# Editing a nanobody against a bacterial NlpC/P60 protein

The target was a bacterial NlpC/P60 domain-containing protein.

Target sequence: MGIETGANCQNFAYELLRHFGRQVPYFRSSNLWDDTEHTITVDQYQPLDLLLFSPTHNAWGAHVAVHVGNDRAIHLSRRVGLAAVWPLAQFAEYPQYRVLLGGKRALFTNSDRSF

Starting nanobody, numbered sequentially along its chain: EVQLVESGGGVVQPGGSLRLSCAASGFTFSDYAMHWVRQAPGKGPEWVSSIAAKINIALYADSVKGRFTISRDNSKNTLYLQMNSLRPEDTALYYCARTNLGGRASGPGGFSYDYSSQGTLVTVSS

Folding the sequences together gives this model.
């Protein structure tokens, strides 16, 4: 049911992961970045890795996108009014997205949540 | 019982096209993301493409992007792979797989699969 439910970028990303059977708590972006319980930090990206973009090296308010392979990510873009797939390099064209902080890989599936 | 049965493989010349089908039964097809995986002779499994359950989002490996199109028809419980501009390196056994909602992501492409079809051979040669 509706990837579009929730409307903000990180909740869009978490809902997309759930459609592929992966579970991440509905973190704000800085909590996602700091998390070590549900995710690990990665620097070589696979499909469904969560990518954080920010105007600075600070994760507060960072934009969250989902890597879809071939150095491209899907994200909720208000510019196109819907989800959009961009090359990673395209994010750098916008001041709010200039810094790619890194990636977070979900460790758990929907049924393999907390213990 | 969950079953996935694929068809549509064959021999084709480079530049040709094939359409693979995967018929699903024994589960609510529309609730699951579905995948295509291939295995070339002497190689390990390679993830090809995935499609989400209820939203129009598809993922592709770099090697097939722009040439292959994954689709599904939930009314027919069927997954498809349209393969265009085929190359000799696309020669492989192709099988479809269902997302495992209960396992860790350890399969090809970083996905988790619980059921797969037996596979259909695609041979691209001149």
């Amino acid at each position: 049911m509706g990837i579009e439910t929730g409307a903000n970028c990180q909740n869009f990303a978490y809902e997309l992961l759930r459609h592929f059977g992966r579970q991440v708590p509905y973190f704000r972006s800085s909590n996602l970045w700091d998390d070590t319980e549900h995710t690990i930090t990665v620097d070589q990206y696979q499909p469904l890795d969560l990518l954080l973009f920010s105007p600075t090296h600070n994760a507060w308010g960072a934009h969250v996108a989902v890597h879809v392979g071939n150095d491209r990510a899907i994200h909720l873009s208000r510019r196109v009014g819907l989800a959009a797939v961009w090359p990673l390099a395209q994010f750098a064209e916008y001041p709010q997205y200039r810094v790619l902080l890194g990636g977070k890989r979900a460790l758990f599936t929907n049924s393999d949540r907390s213990f | 019982e969950v079953q996935l049965v694929e068809s549509g493989g064959g021999v084709v010349q480079p530049g040709g096209s094939l359409r693979l089908s995967c018929a699903a039964s024994g589960f609510t097809f529309s609730d699951y993301a579905m995948h295509w995986v291939r295995q070339a002779p002497g190689k390990g499994p390679e993830w090809v493409s995935s499609i989400a359950a209820k939203i129009n989002i598809a993922l592709y490996a770099d090697s097939v992007k722009g040439r292959f199109t994954i689709s599904r028809d939930n009314s027919k419980n069927t997954l498809y792979l349209q393969m265009n501009s085929l190359r000799p390196e696309d020669t492989a056994l192709y099988y479809c797989a269902r997302t495992n909602l209960g396992g860790r992501a350890s399969g090809p492409g970083g996905f988790s699969y619980d059921y797969s079809s037996q596979g259909t051979l695609v041979t691209v040669s001149s």

All structures and outcomes below were computed from a structural model and, though plausible, have not been checked by experiment.

## Candidate 1

Leucine in place of Ile51, threonine in place of Leu59 and aspartate in place of Gly110 were predicted to diminish binding greatly. The binder's Leu59 had rested against target Phe20, Leu48 and Val68, a hydrophobic patch that small, polar threonine probably suited poorly. No reliable pose emerged, and the starting sequence remained the working design.

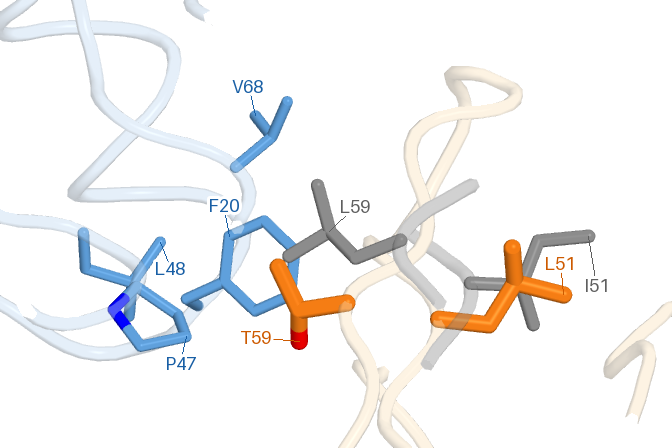
Threonine in place of Leu59 and leucine in place of Ile51 (old side chains gray, new orange), with target Phe20, Leu48 and Val68 (blue). In every panel, a dashed line is a polar contact in that particular model; only those that persist from model to model count as bonds in the text.

## Candidate 2

With methionine in place of Ala52 and arginine in place of Leu59, predicted binding diminished sharply. Both original residues had touched target Phe20. The variant could not be placed with confidence, so crowding or a buried charge were only possible explanations.

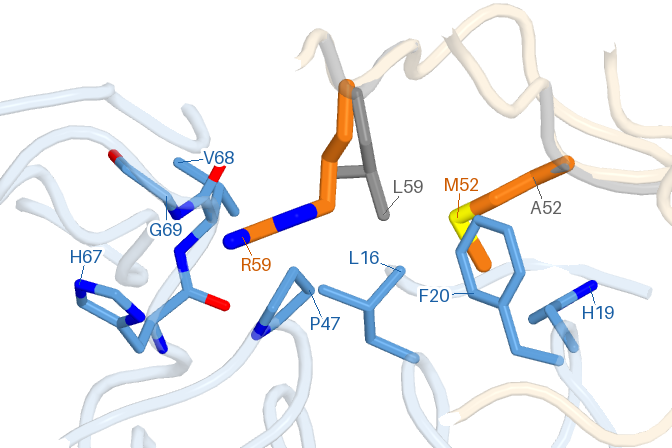
Arginine in place of Leu59 and methionine in place of Ala52, overlaid on the earlier pose near target Phe20 and Val68.

## Candidate 3

Leucine in place of Ala105 was predicted to boost binding. Alanine had only grazed target Arg22, whereas leucine packed against Arg22, Ala106, Leu107 and Phe108. Its larger side chain probably buried more of this mostly nonpolar surface. Binder Ser50 also met target Phe20, and binder Ala53 formed a backbone hydrogen bond with target His19. This became the working design.

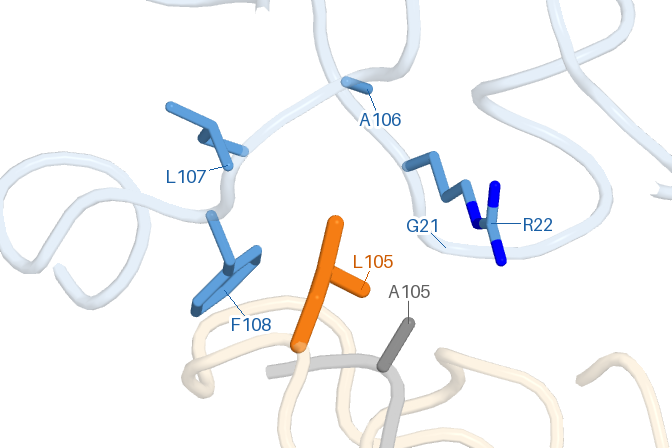
Leucine in place of Ala105, with target Arg22, Ala106, Leu107 and Phe108.

## Candidate 4

Arginine in place of Gly103 and tryptophan in place of Arg104 were predicted to diminish binding. Binder Arg104 had lain against target Phe108, but both new side chains merely skimmed the target. Neighboring binder Leu105 also lost target Arg22 and Ala106, suggesting that the loop fitted less well.

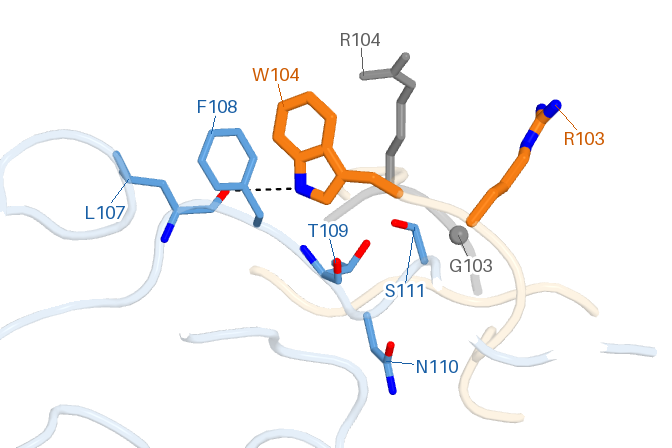
Tryptophan in place of Arg104 and arginine in place of Gly103, with the old binder overlaid, near target Phe108 and Asn110.

## Candidate 5

This candidate put tyrosine in place of Ala33 and tryptophan in place of Gly110, and was predicted to diminish binding. Tyrosine added contacts around target Phe20, while tryptophan simply preserved a backbone hydrogen bond to target Arg22. Binder Ala53 and Asp62 lost hydrogen bonds to target His19 and Asn70, respectively, which may have outweighed the gains.

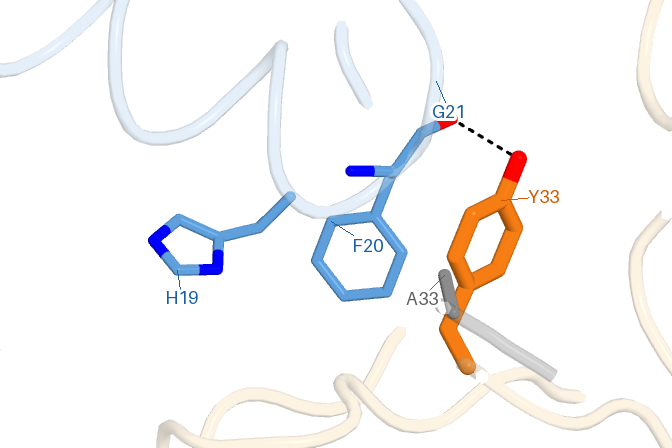
Tyrosine in place of Ala33, with target His19, Phe20 and Gly21.

## Candidate 6

Leucine in place of Arg104, with tyrosine in place of both Leu105 and Phe111, diminished predicted binding. In a shifted pose, binder Leu104 and Tyr111 found packing partners, but Tyr105 only brushed target Arg22. Losing the broad contact of Leu105 was a plausible cause, though not an isolated one.

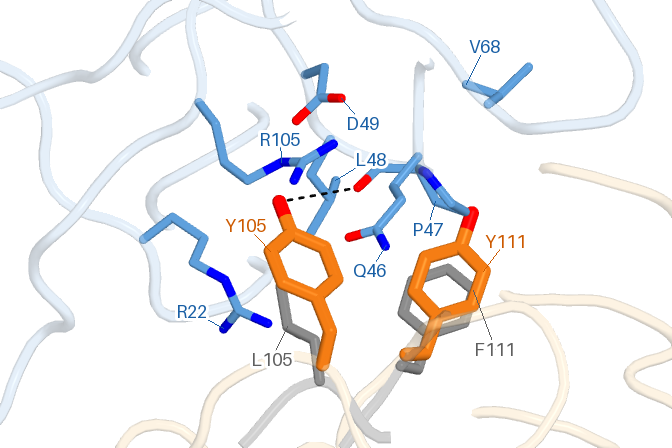
Tyrosine in place of Leu105 and Phe111, with the old binder overlaid, near target Arg22, Pro47 and Leu48.

## Candidate 7

Methionine in place of Ser50, arginine in place of Leu101 and leucine in place of Arg104 were predicted to diminish binding severely. Binder Ser50 had contacted target Phe20, and binder Arg104 target Phe108. Without a dependable new pose, the contacts could not explain the loss.

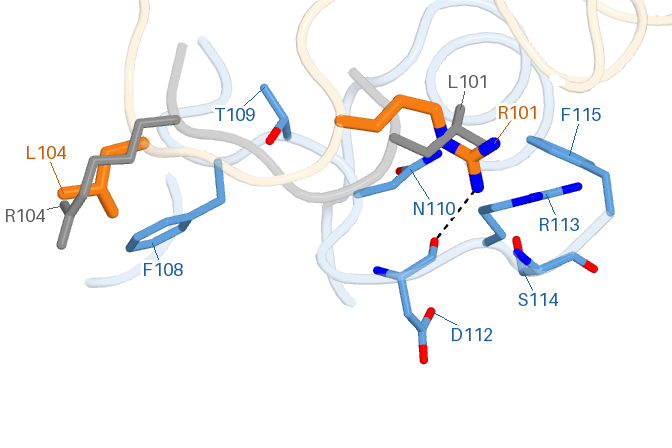
Arginine in place of Leu101 and leucine in place of Arg104, with target Phe108, Asn110 and Arg113.

## Candidate 8

Threonine in place of Gly103 and tryptophan in place of Gly109 were predicted to boost binding. Both glycines had made only glancing contact. As the pose shifted, Thr103 gained a backbone hydrogen bond to target Gln23, while Trp109 packed against target Arg22 and Arg105 and paired backbones with target Leu107. Either edit could have helped, and both entered the working design.

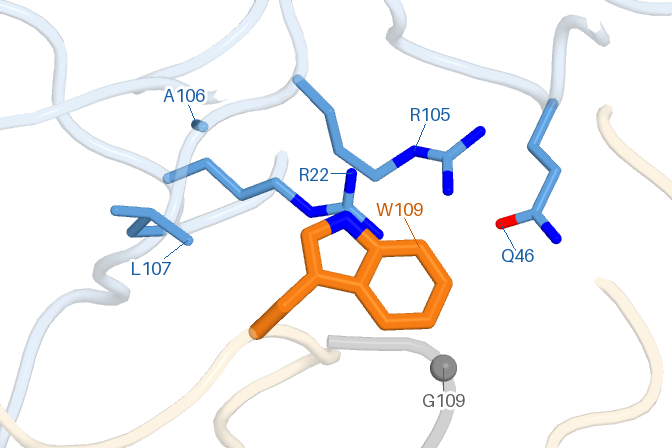
Tryptophan in place of Gly109, with the old binder overlaid, near target Arg22, Arg105 and Leu107.

## Candidate 9

With threonine in place of Tyr32 and tyrosine in place of both Leu59 and Gly107, binding was predicted to diminish greatly. Of the replaced residues, only Leu59 had packed closely, against target Phe20, Pro47, Leu48 and Val68. Tyrosine may have been too bulky there, but no trustworthy pose was available to show it.

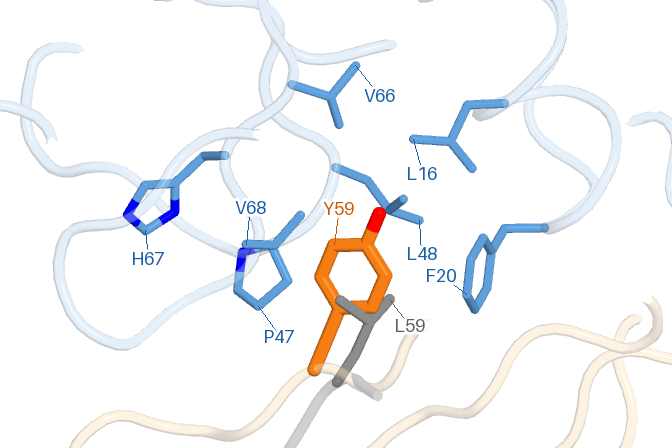
Tyrosine in place of Leu59, with target Phe20, Pro47, Leu48 and Val68.

## Candidate 10

Phenylalanine in place of Leu101 was predicted to diminish binding. Leucine had touched target His19, whereas the ring reached target Asn110, Arg113 and Phe115. The binder moved, gaining some contacts with target His19 but separating its Ala33 from that residue and its Ile57 from target Val68. The exchange was apparently unfavorable in this sequence.

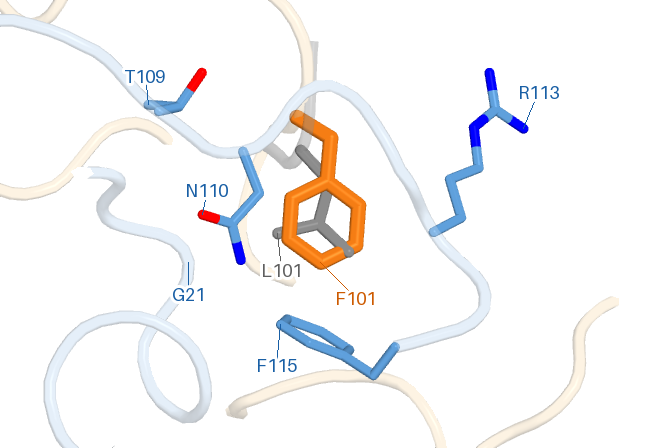
Phenylalanine in place of Leu101, with the old binder overlaid, near target Asn110, Arg113 and Phe115.

## Candidate 11

Glutamine in place of Asp31 and glycine in place of Leu105 sharply diminished predicted binding. Binder position 31 hardly met the target before or after. Leu105 had packed against target Gln23 and Phe108, and glycine gave up that packing and may also have loosened the loop.

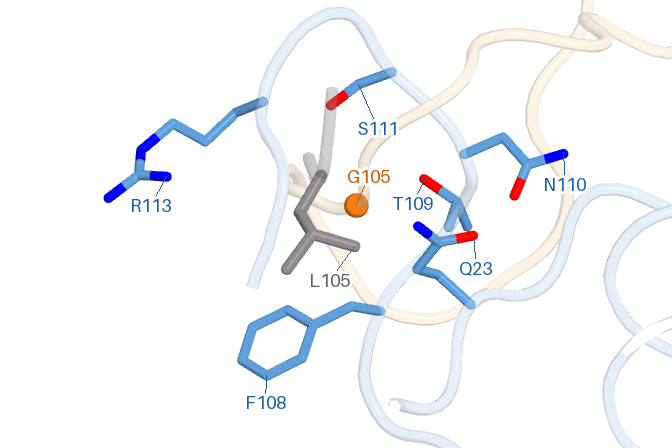
Glycine in place of Leu105, with target Gln23, Phe108 and Asn110.

## Candidate 12

Threonine in place of Leu59, this time alone, was predicted to diminish binding greatly. Threonine retained target Pro47 and Val68 but lost Phe20 and Leu48, and the pose changed. Leucine's longer, wholly nonpolar side chain seemed necessary to span the patch.

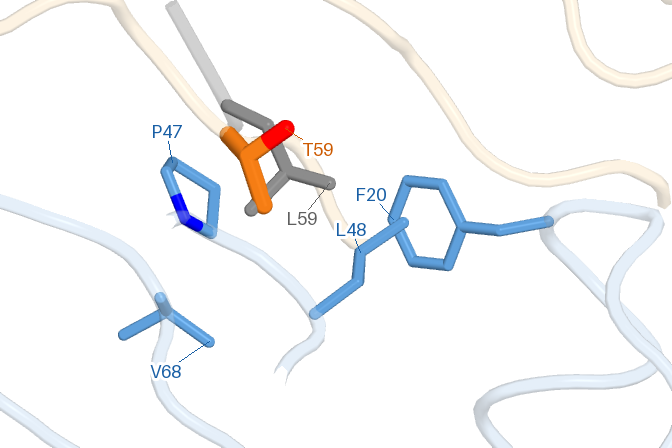
Threonine in place of Leu59, with target Phe20, Pro47, Leu48 and Val68.

## Candidate 13

For threonine in place of Ser106 and tryptophan in place of Pro108, the prediction was greatly diminished binding. Binder Ser106 had hydrogen-bonded to target Thr109 and touched target Ser111. In the altered pose, neither new residue held a stable contact, perhaps because added bulk or the loss of proline reshaped the loop.

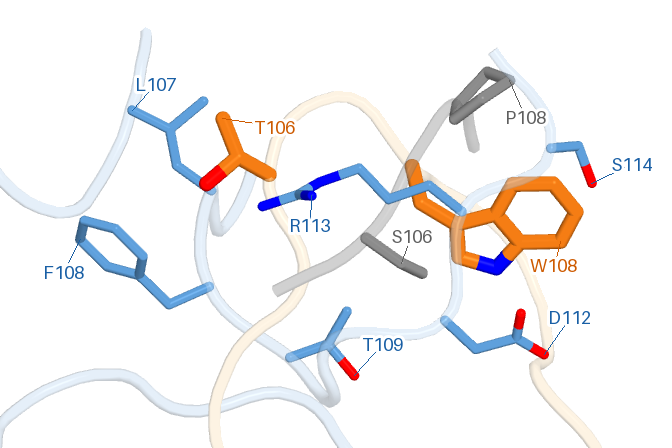
Threonine in place of Ser106 and tryptophan in place of Pro108, with the old binder overlaid, near target Leu107 and Thr109.

## Candidate 14

Threonine in place of Arg104 and tyrosine in place of Phe111 were predicted to diminish binding severely. The pose shifted, and binder position 104 lost its backbone hydrogen bonds to target Ser111. Binder position 111 exchanged target Phe20 and Leu48 for Gly21, Arg22 and Phe108, possibly reflecting the loop's rearrangement, since tyrosine had reached the original patch in candidate 6.

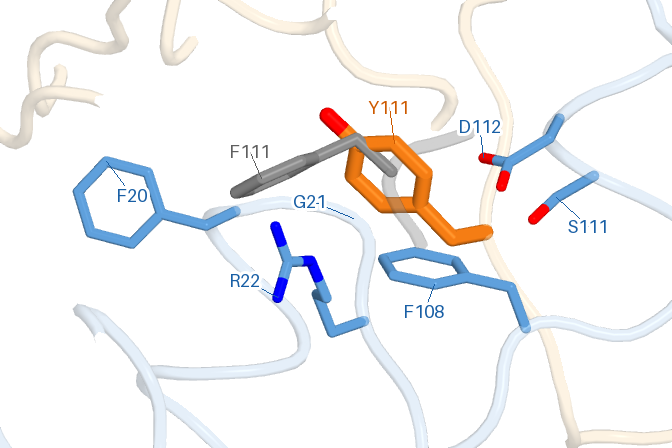
Tyrosine in place of Phe111, with the old binder overlaid, near target Phe20, Arg22 and Phe108.

## Candidate 15

Arginine in place of Lys54, phenylalanine in place of Leu101 and glycine in place of Trp109 were together predicted to boost binding. Unlike lysine, Arg54 packed against target Phe115. In a shifted pose, Phe101 lay against target Asn110, Asp112 and Arg113, and binder Asp31 formed a salt bridge with that arginine. The restored Gly109 traded tryptophan's contacts for a backbone hydrogen bond to target Arg22.

Because Phe101 alone had been unfavorable, one or both accompanying edits probably accommodated it or offset its cost. All three passed into the working design.

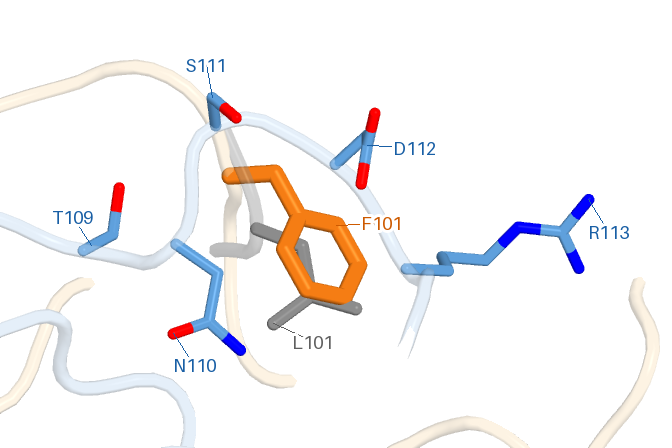
Phenylalanine in place of Leu101, with the old binder overlaid, near target Asn110, Asp112 and Arg113.

## Candidate 16

With phenylalanine in place of Ala52 and valine in place of Arg104, predicted binding diminished steeply. Alanine had fitted against target His19 and Phe20, where a ring may have lacked room, and arginine against target Phe108. The new pose was too uncertain to establish a cause.

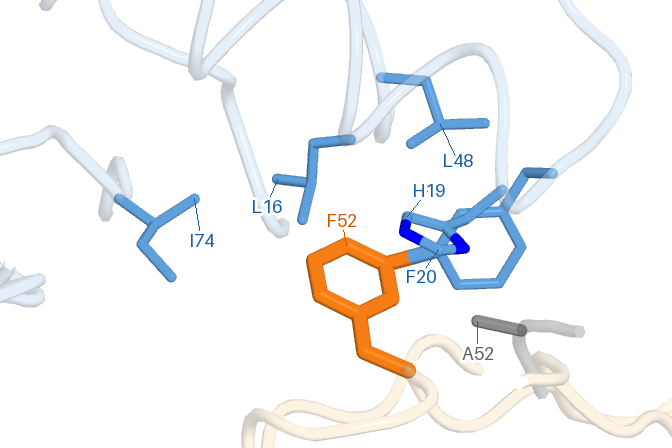
Phenylalanine in place of Ala52, with target Leu16, His19 and Phe20.

## What the target wants from a binder

Candidate 15 was the best design, with a confidently modelled interface and predicted binding far above that of the start. It carried arginine in place of Lys54, phenylalanine in place of Leu101, threonine in place of Gly103 and leucine in place of Ala105.

Final sequence: EVQLVESGGGVVQPGGSLRLSCAASGFTFSDYAMHWVRQAPGKGPEWVSSIAARINIALYADSVKGRFTISRDNSKNTLYLQMNSLRPEDTALYYCARTNFGTRLSGPGGFSYDYSSQGTLVTVSS

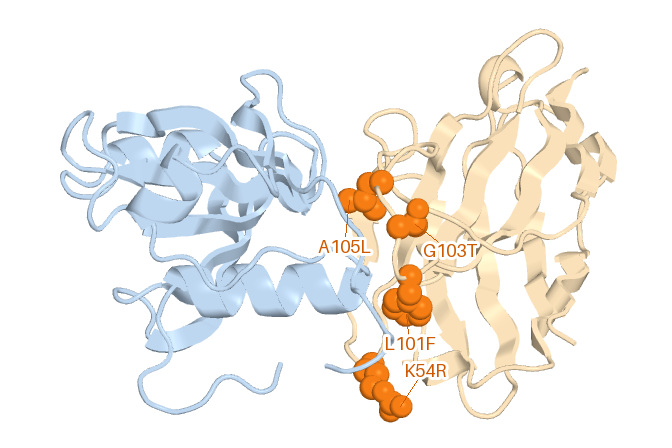
The final complex, with the target pale blue, the binder pale orange and side chains differing from the start as orange spheres.

The predictions favored medium-sized hydrophobic side chains at two binder positions, each supported by a single edit: Leu59 against target Phe20, Leu48 and Val68, and Leu105 against target Arg22 and Ala106 through Thr109. In combination, they also favored binder Arg54, aromatic Phe101 and acidic Asp31 along the target's C-terminal tail, with backbone hydrogen bonds from binder Gly102 and Thr103 to target Thr109, and from binder Gly109 and Gly110 to target Arg22.

The clearest thing to avoid was a short, polar side chain at binder position 59. Enlarging the binder's Ala52, replacing its Arg104 or Leu105, and putting tyrosine in place of Phe111 were also disfavored, although these were only tested alongside other edits.